An arginine on a strand stands out in this site on the toxin HicA, where the other residues all lie in helices or loops. A series of nanobody mutants was ranked against the site, each compared with the best design so far, the incumbent. All structures and effects on binding came from computation, not from experiment.

The HicA sequence: MPKLRPEKPTEVIRKLRQLGFEGPFGGGRHPVMRRPQTGKKISVPMHKGQDLPIGTLRAILRAVGISIEEWAKL

The starting nanobody: EVQLVESGGGLVQPGRSLTLSCAASGFPIFIADTGWYRQAPGKQRELVAAIHLGQTNYADSVKGRFTISRDNAKNSIYLQMNSLRPEDTALYYCAATLSFGKPPPYWGQGTQVTVSS

A model of the two together, with the target as the first chain:
């Protein structure tokens, strides 16, 4: 059974693109990925070359509406 | 090769239920924007229900009666149609797109639903 682990922001962006999100848009600490059909926006925090922590990933998955199992297949 | 295969259509009495199925091959269905469309004779094709990840959307005429769902293990989407009415009579199509924001590029062959006394 897959478990969430910290992931690099570049990997998170790649997976969001597979799910139909475009971006990242906007510079600085709050770049945003956007789904054109709905206007849904997902903030992908980018800090000092750090992986996104599990809590942030969990919030992203919840906002997207995707399970951990689905995310792991991306 | 991308394929979508619908099943489950038929002739039913008003007030009854049907479940349509759409099996996808050639791509994992959960990454696509997928849905059900219908076309009655002499009318334009219209969106009935769509699903992408955890988000669903329904035509006003079917809200509360129809439910779209996805089963990733079977690589399929479904349309549960309850309280069927004669105006639901149509050819029902499954559709999917991987080019989000554009019309679906992949269509099934359609399955006929006829609601008649």
């Amino acid at each position: 059974m897959p478990k969430l682990r910290p992931e690099k922001p570049t990997e998170v962006i790649r997976k969001l693109r597979q799910l139909g999100f475009e971006g990242p848009f906007g510079g600085g600490r709050h770049p945003v990925m956007r789904r054109p059909q709905t206007g849904k926006k997902i903030s992908v925090p980018m800090h000092k070359g750090q992986d996104l922590p599990i809590g942030t990933l969990r919030a992203i998955l919840r906002a997207v509406g995707i399970s951990i199992e689905e995310w792991a297949k991306l | 090769e991308v394929q979508l295969v619908e099943s489950g259509g038929g002739l039913v009495q008003p007030g009854r239920s049907l479940t349509l199925s759409c099996a996808a091959s050639g791509f994992p269905i959960f990454i696509a924007d997928t849905g059900w469309y219908r076309q009655a004779p002499g009318k334009q094709r219209e969106l009935v229900a769509a699903i992408h990840l955890g988000q669903t959307n329904y035509a006003d005429s079917v809200k509360g009666r129809f439910t779209i769902s996805r089963d990733n293990a079977k690589n399929s989407i479904y349309l549960q149609m309850n309280s069927l009415r004669p105006e639901d009579t149509a050819l029902y199509y499954c559709a999917a797109t991987l080019s989000f924001g554009k019309p679906p590029p992949y269509w099934g062959q359609g399955t006929q639903v006829t609601v008649s006394s």

Every swap was in the nanobody, and numbering runs sequentially along each chain rather than by an antibody scheme.

The first mutant carried H52F in CDR2. The starting design had no reliable placement on HicA, so the histidine had no assignable partners. The swap was predicted to diminish binding. The mutant could not be placed either, leaving no contacts to explain why.

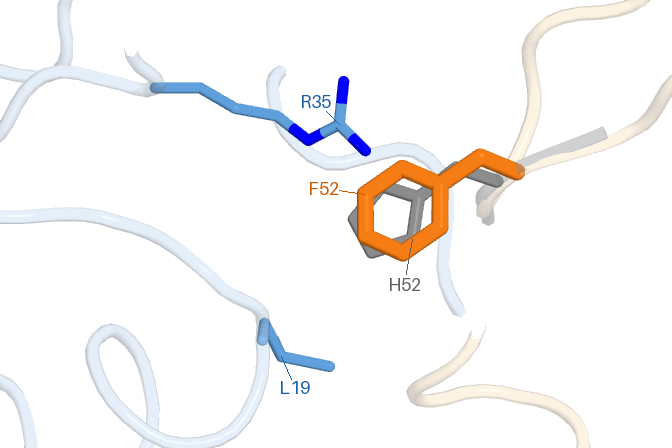
H52F is shown with the old side chain in gray, the new one in orange and target residues L19 and R35 in blue. Dashes in these pictures mark polar contacts in a single prediction; the text follows the consensus of the predictions, so the two can differ.

The next mutant paired H52F with F100P in CDR3, another position without known partners. The modelled interaction got weaker. Proline restricts a loop's backbone, but with the placement still uncertain, its role was unclear.

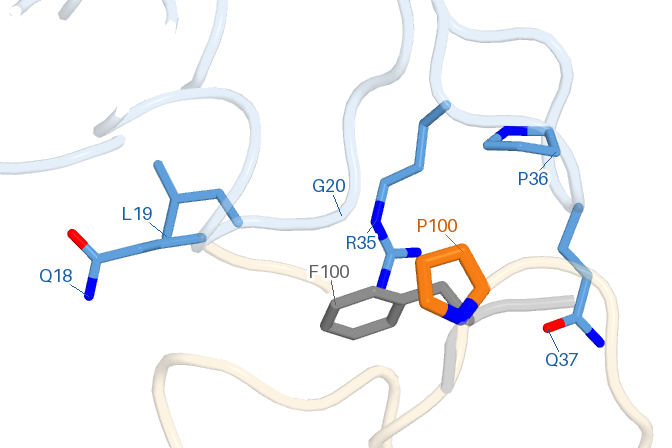
F100P is shown with target residues Q18, L19, G20, R35, P36 and Q37.

In CDR1, F30L and D33K removed a ring and reversed a charge, again at positions with no defined contacts. Together they were predicted to diminish binding. No dependable complex emerged, and the start remained the incumbent.

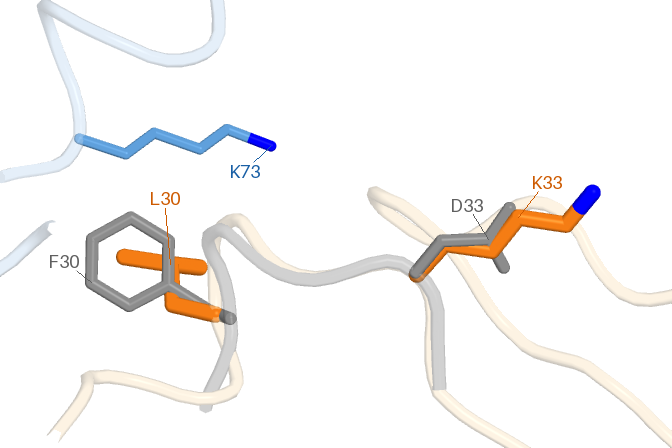
F30L and D33K appear with target K73, the old binder laid onto the new pose.

H52F was then combined with G54R, also in CDR2, where neither old residue had an identifiable partner. The modelled interaction got much stronger, and this mutant became the incumbent. It now had a defined pose, with F52 resting against target L19 and R35, and R54 forming a salt bridge with target E70. Since H52F alone had ranked lower, adding the arginine made the difference, probably by anchoring the loop to an opposite charge.

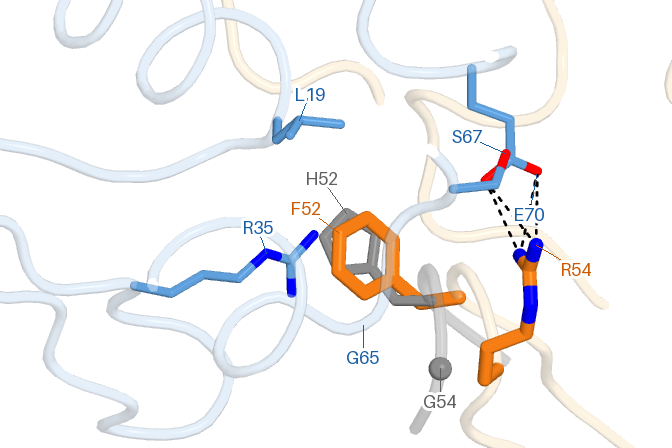
H52F and G54R are shown with target L19, R35, G65, S67 and E70.

D33Y replaced a CDR1 aspartate that formed a salt bridge with target R35 in the new incumbent. The swap was predicted to diminish binding sharply. The nanobody lost its defined pose, plausibly because a bulky, neutral tyrosine could not balance the arginine's charge.

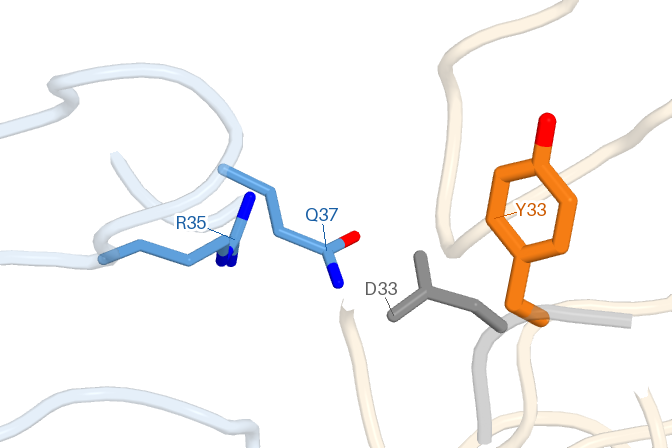
D33Y is shown with target R35 and Q37.

F30E and I31L changed neighboring CDR1 residues: F30 lay against target E70, K73 and L74, and I31 against target L19. The modelled interaction became far weaker, with no trustworthy placement. A glutamate beside target E70 may have been repelled, though the effects of the two swaps could not be separated.

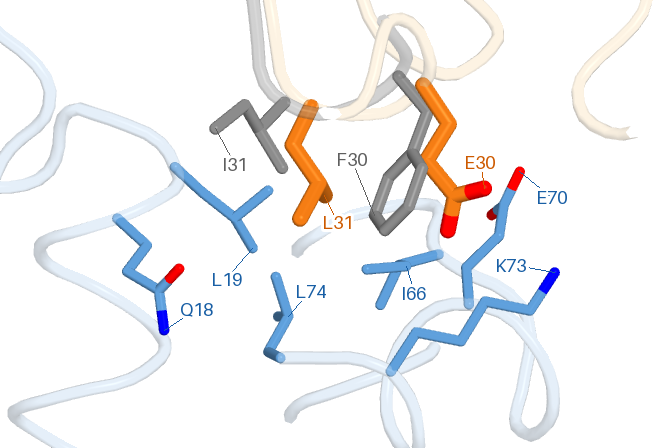
I31L and F30E, laid onto the earlier design's pose, appear with target Q18, L19, I66, E70, K73 and L74.

R54Q and F100A replaced the arginine paired with target E70 and a phenylalanine that only grazed target Q18. Predicted binding was greatly diminished, and the pose became uncertain. Loss of the salt bridge seemed the likelier cause, as glutamine has no charge and F100 made little contact.

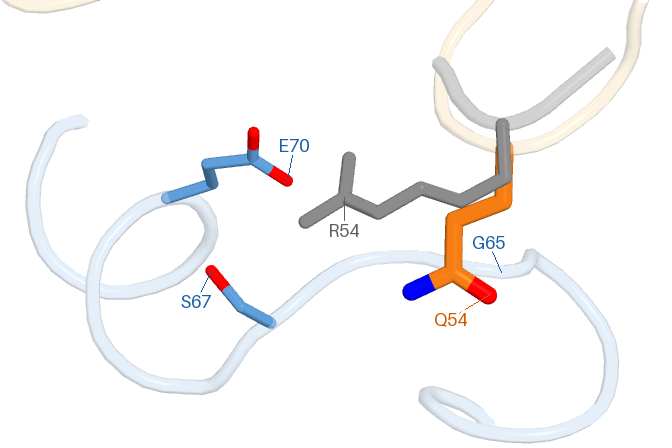
R54Q is shown with target G65, S67 and E70.

F30Q, on its own, exchanged the ring lying against target E70, K73 and L74 for a polar amide. The modelled interaction got much weaker, and no clear pose remained. Glutamate and lysine have nonpolar stems beneath their charged tips, so this patch probably suited a broad hydrophobic ring better than an amide.

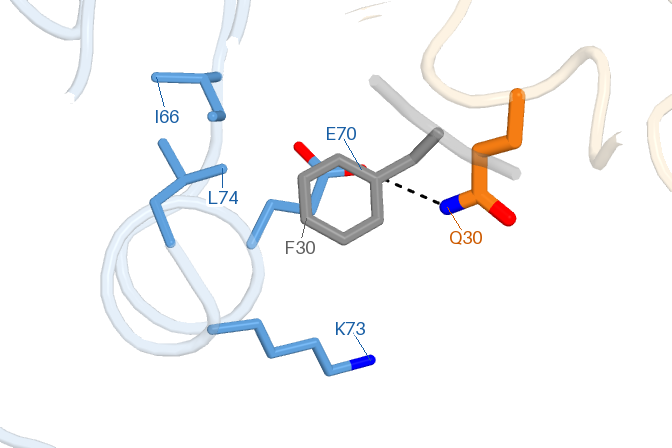
F30Q is shown with target I66, E70, K73 and L74.

S99A and F100P came together in CDR3. S99 lightly brushed target R17 through G20, R35 and Q37, while F100 skimmed target Q18. The pair was predicted to diminish binding severely and left the nanobody without a settled position. Either the missing hydroxyl or the stiffer backbone could have been responsible.

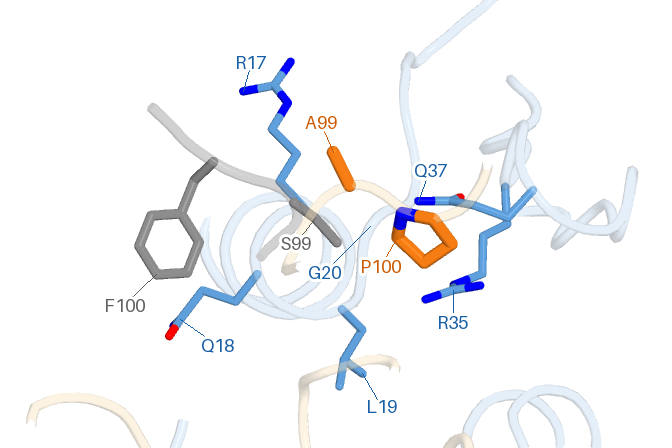
F100P and S99A, laid onto the earlier design's pose, appear with target R17, Q18, L19, G20, R35 and Q37.

I31F enlarged the residue touching target L19, while L53E put a charge where leucine had met target V64 and I66. The modelled interaction got far weaker, and the mutant could not be placed reliably. Crowding at position 31, a carboxylate against nonpolar side chains, or both may have caused this.

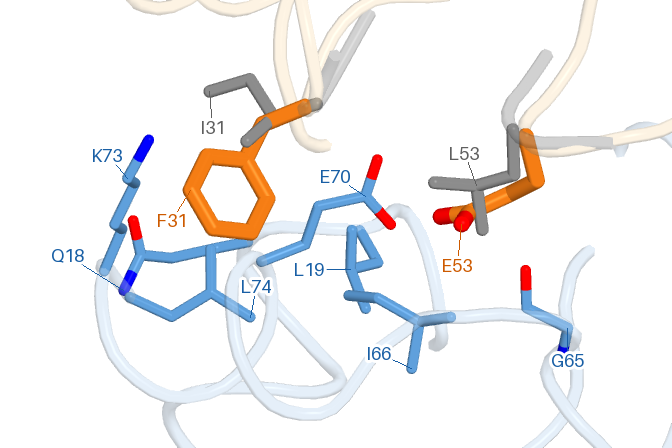
I31F and L53E, laid onto the earlier design's pose, appear with target Q18, L19, G65, I66, E70, K73 and L74.

P104R replaced a CDR3 proline that had no lasting contact with HicA. It was predicted to boost binding and was carried forward. The arginine made no lasting contact either, but the nanobody's F100 now leaned against target R17. The benefit was probably indirect, perhaps because removing the proline let the loop settle differently.

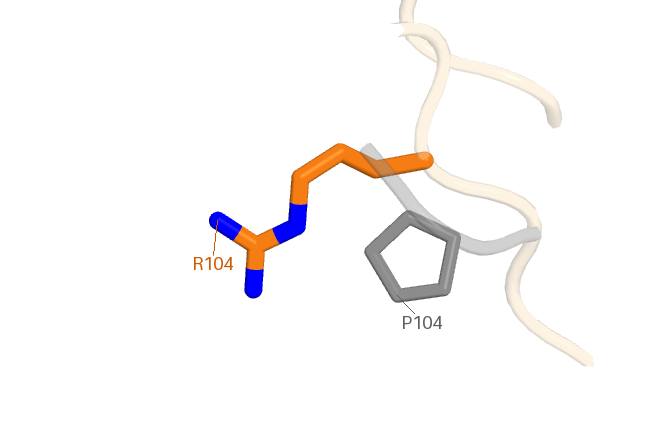
P104R is shown with no target residue close enough to be drawn.

R54S shortened the side chain that formed a salt bridge with target E70. The modelled interaction became much weaker. Serine sat against target G65 and hydrogen-bonded to its backbone, including through its own backbone. These new bonds apparently could not replace the reach and charge of arginine.

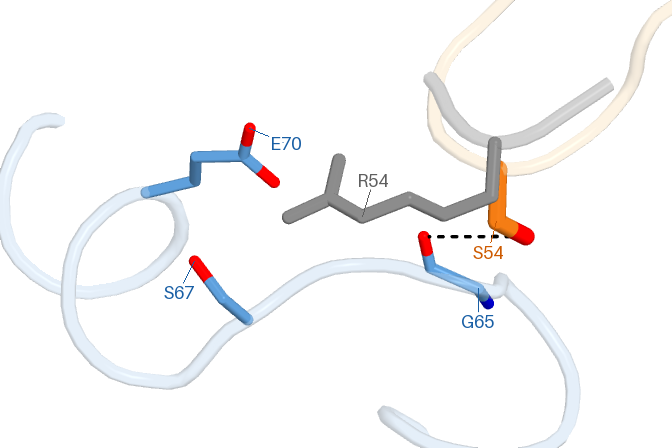
R54S is shown with target G65, S67 and E70.

F100A removed the ring resting on target R17, and P105T replaced a proline with no consistent target contact. The modelled interaction got stronger, so both swaps joined the incumbent. A100 only grazed target R17, Q18 and G20, and T105 found no steady partner. The contacts did not explain the gain, and neither swap could be credited alone.

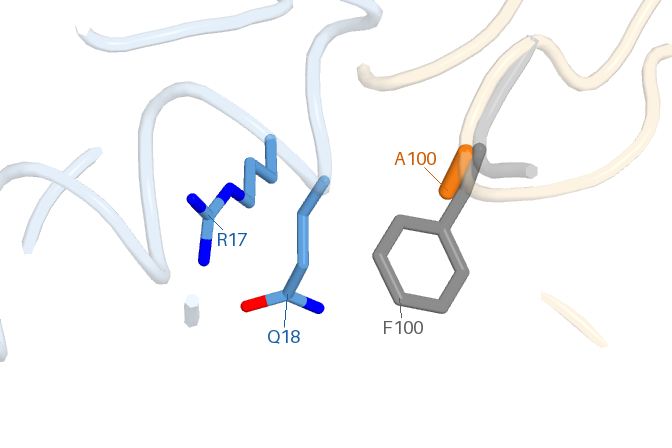
F100A is shown with target R17 and Q18.

F52Q put an amide in place of the ring lying against target R35. It was predicted to diminish binding greatly. Q52 merely brushed target R35, Q37 and T38. Although F30 gained contact with target L19, L53 lost target G65 and I66, and R54 lost its salt bridge to target E70. The phenylalanine therefore seemed to hold the rest of CDR2 in position.

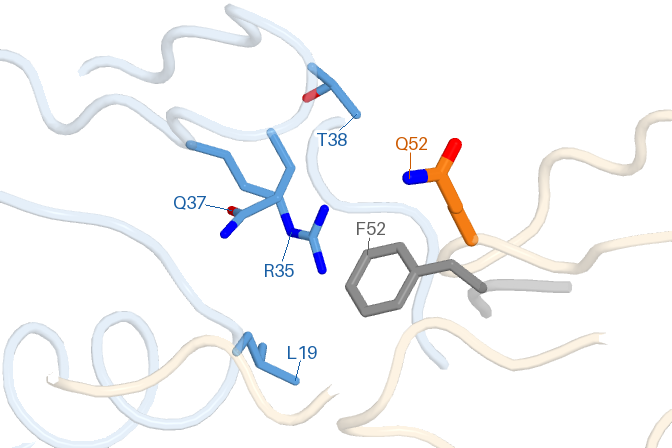
F52Q is shown with target L19, R35, Q37 and T38.

R54Q and A100P changed the arginine bridging to target E70 and the alanine skimming target R17, Q18 and G20. A far weaker modelled interaction followed. Q54 rested on target G65 without the salt bridge, while P100 made only faint contact with target R17 and Q18. The lost charge pair was the likelier cause, as with R54S, though proline may have contributed.

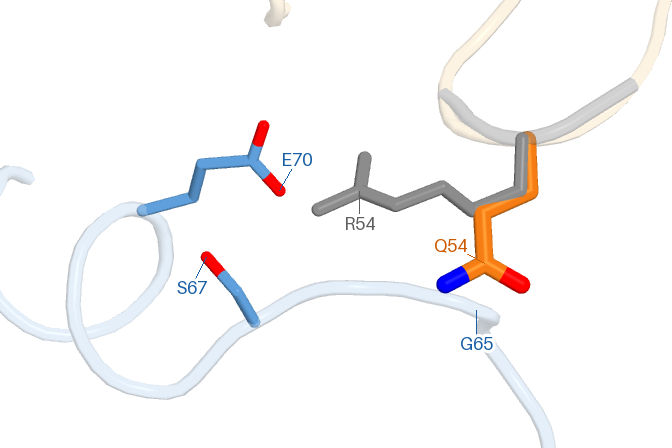
R54Q is shown with target G65, S67 and E70.

F30I substituted a branched side chain for the ring that by now spanned target I66, E70, K73 and L74. Predicted binding diminished steeply. I30 kept only target E70 from that patch, although S99 gained contact with target Q37. Being hydrophobic was apparently not enough without the breadth of the ring.

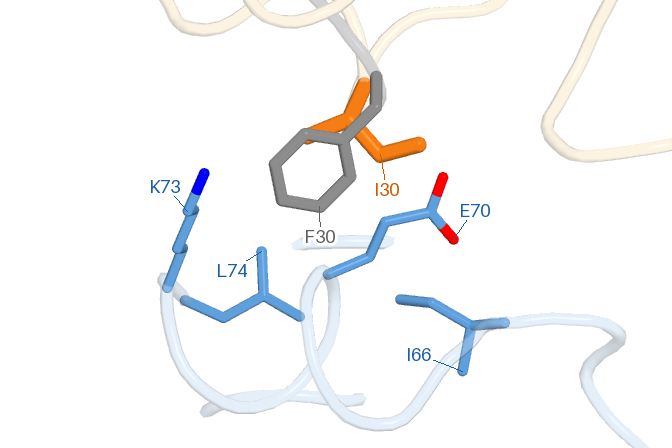
F30I is shown with target I66, E70, K73 and L74.

F30Y added a hydroxyl to that same ring, while F52L replaced the ring against target R35. The modelled interaction got much weaker. Y30 lay against target E70 and hydrogen-bonded to its backbone but lost the rest of the patch, and L52 moved to target T38. L53 traded target G65 and I66 for R35, and R54 lost its salt bridge. The resemblance to F52Q suggested that losing F52 displaced CDR2, although the tyrosine's share was not isolated.

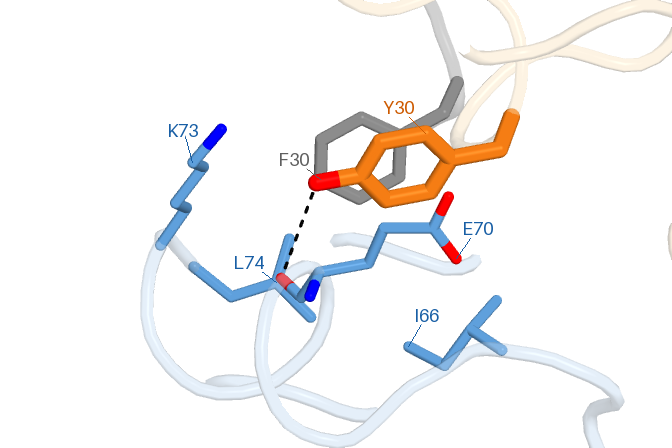
F30Y is shown with target I66, E70, K73 and L74.

The best design overall carried H52F, G54R, F100A, P104R and P105T. It had a confidently modelled interface and was predicted to bind far more strongly than the start.

Its sequence: EVQLVESGGGLVQPGRSLTLSCAASGFPIFIADTGWYRQAPGKQRELVAAIFLRQTNYADSVKGRFTISRDNAKNSIYLQMNSLRPEDTALYYCAATLSAGKPRTYWGQGTQVTVSS

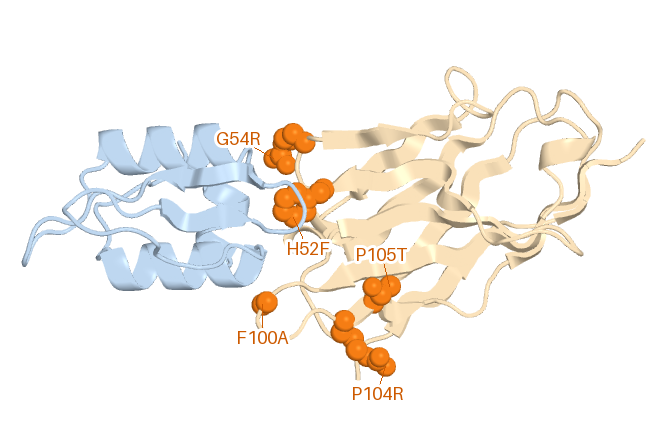
The whole final complex is shown with HicA in pale blue, the nanobody in pale orange and the side chains that differ from the start as orange spheres.

The predictions favored a binder that met HicA mainly through CDR1 and CDR2, combining charge pairs with hydrophobic packing. Target E70 was best served by a long, positive side chain at position 54, and it also received a salt bridge from the nanobody's framework R70 and a hydrogen bond from framework N72. Target R35 was matched by the acidic D33 and the ring of F52. Phenylalanine was preferred at position 30, covering target I66, E70, K73 and L74, while the aliphatic I31 met target L19 and L53 met target V64, G65 and I66. In CDR3, S99 hydrogen-bonded to target Q37, and the favored loop had alanine at position 100 and no prolines at 104 or 105.

The predictions argued against removing the charge at position 33 or 54, or trading the phenylalanine at 30 or 52 for a smaller or more polar side chain, even where new hydrogen bonds formed. Proline at 100, glutamate at 53 and replacements at 31 or 99 also called for caution, though these appeared only alongside other swaps.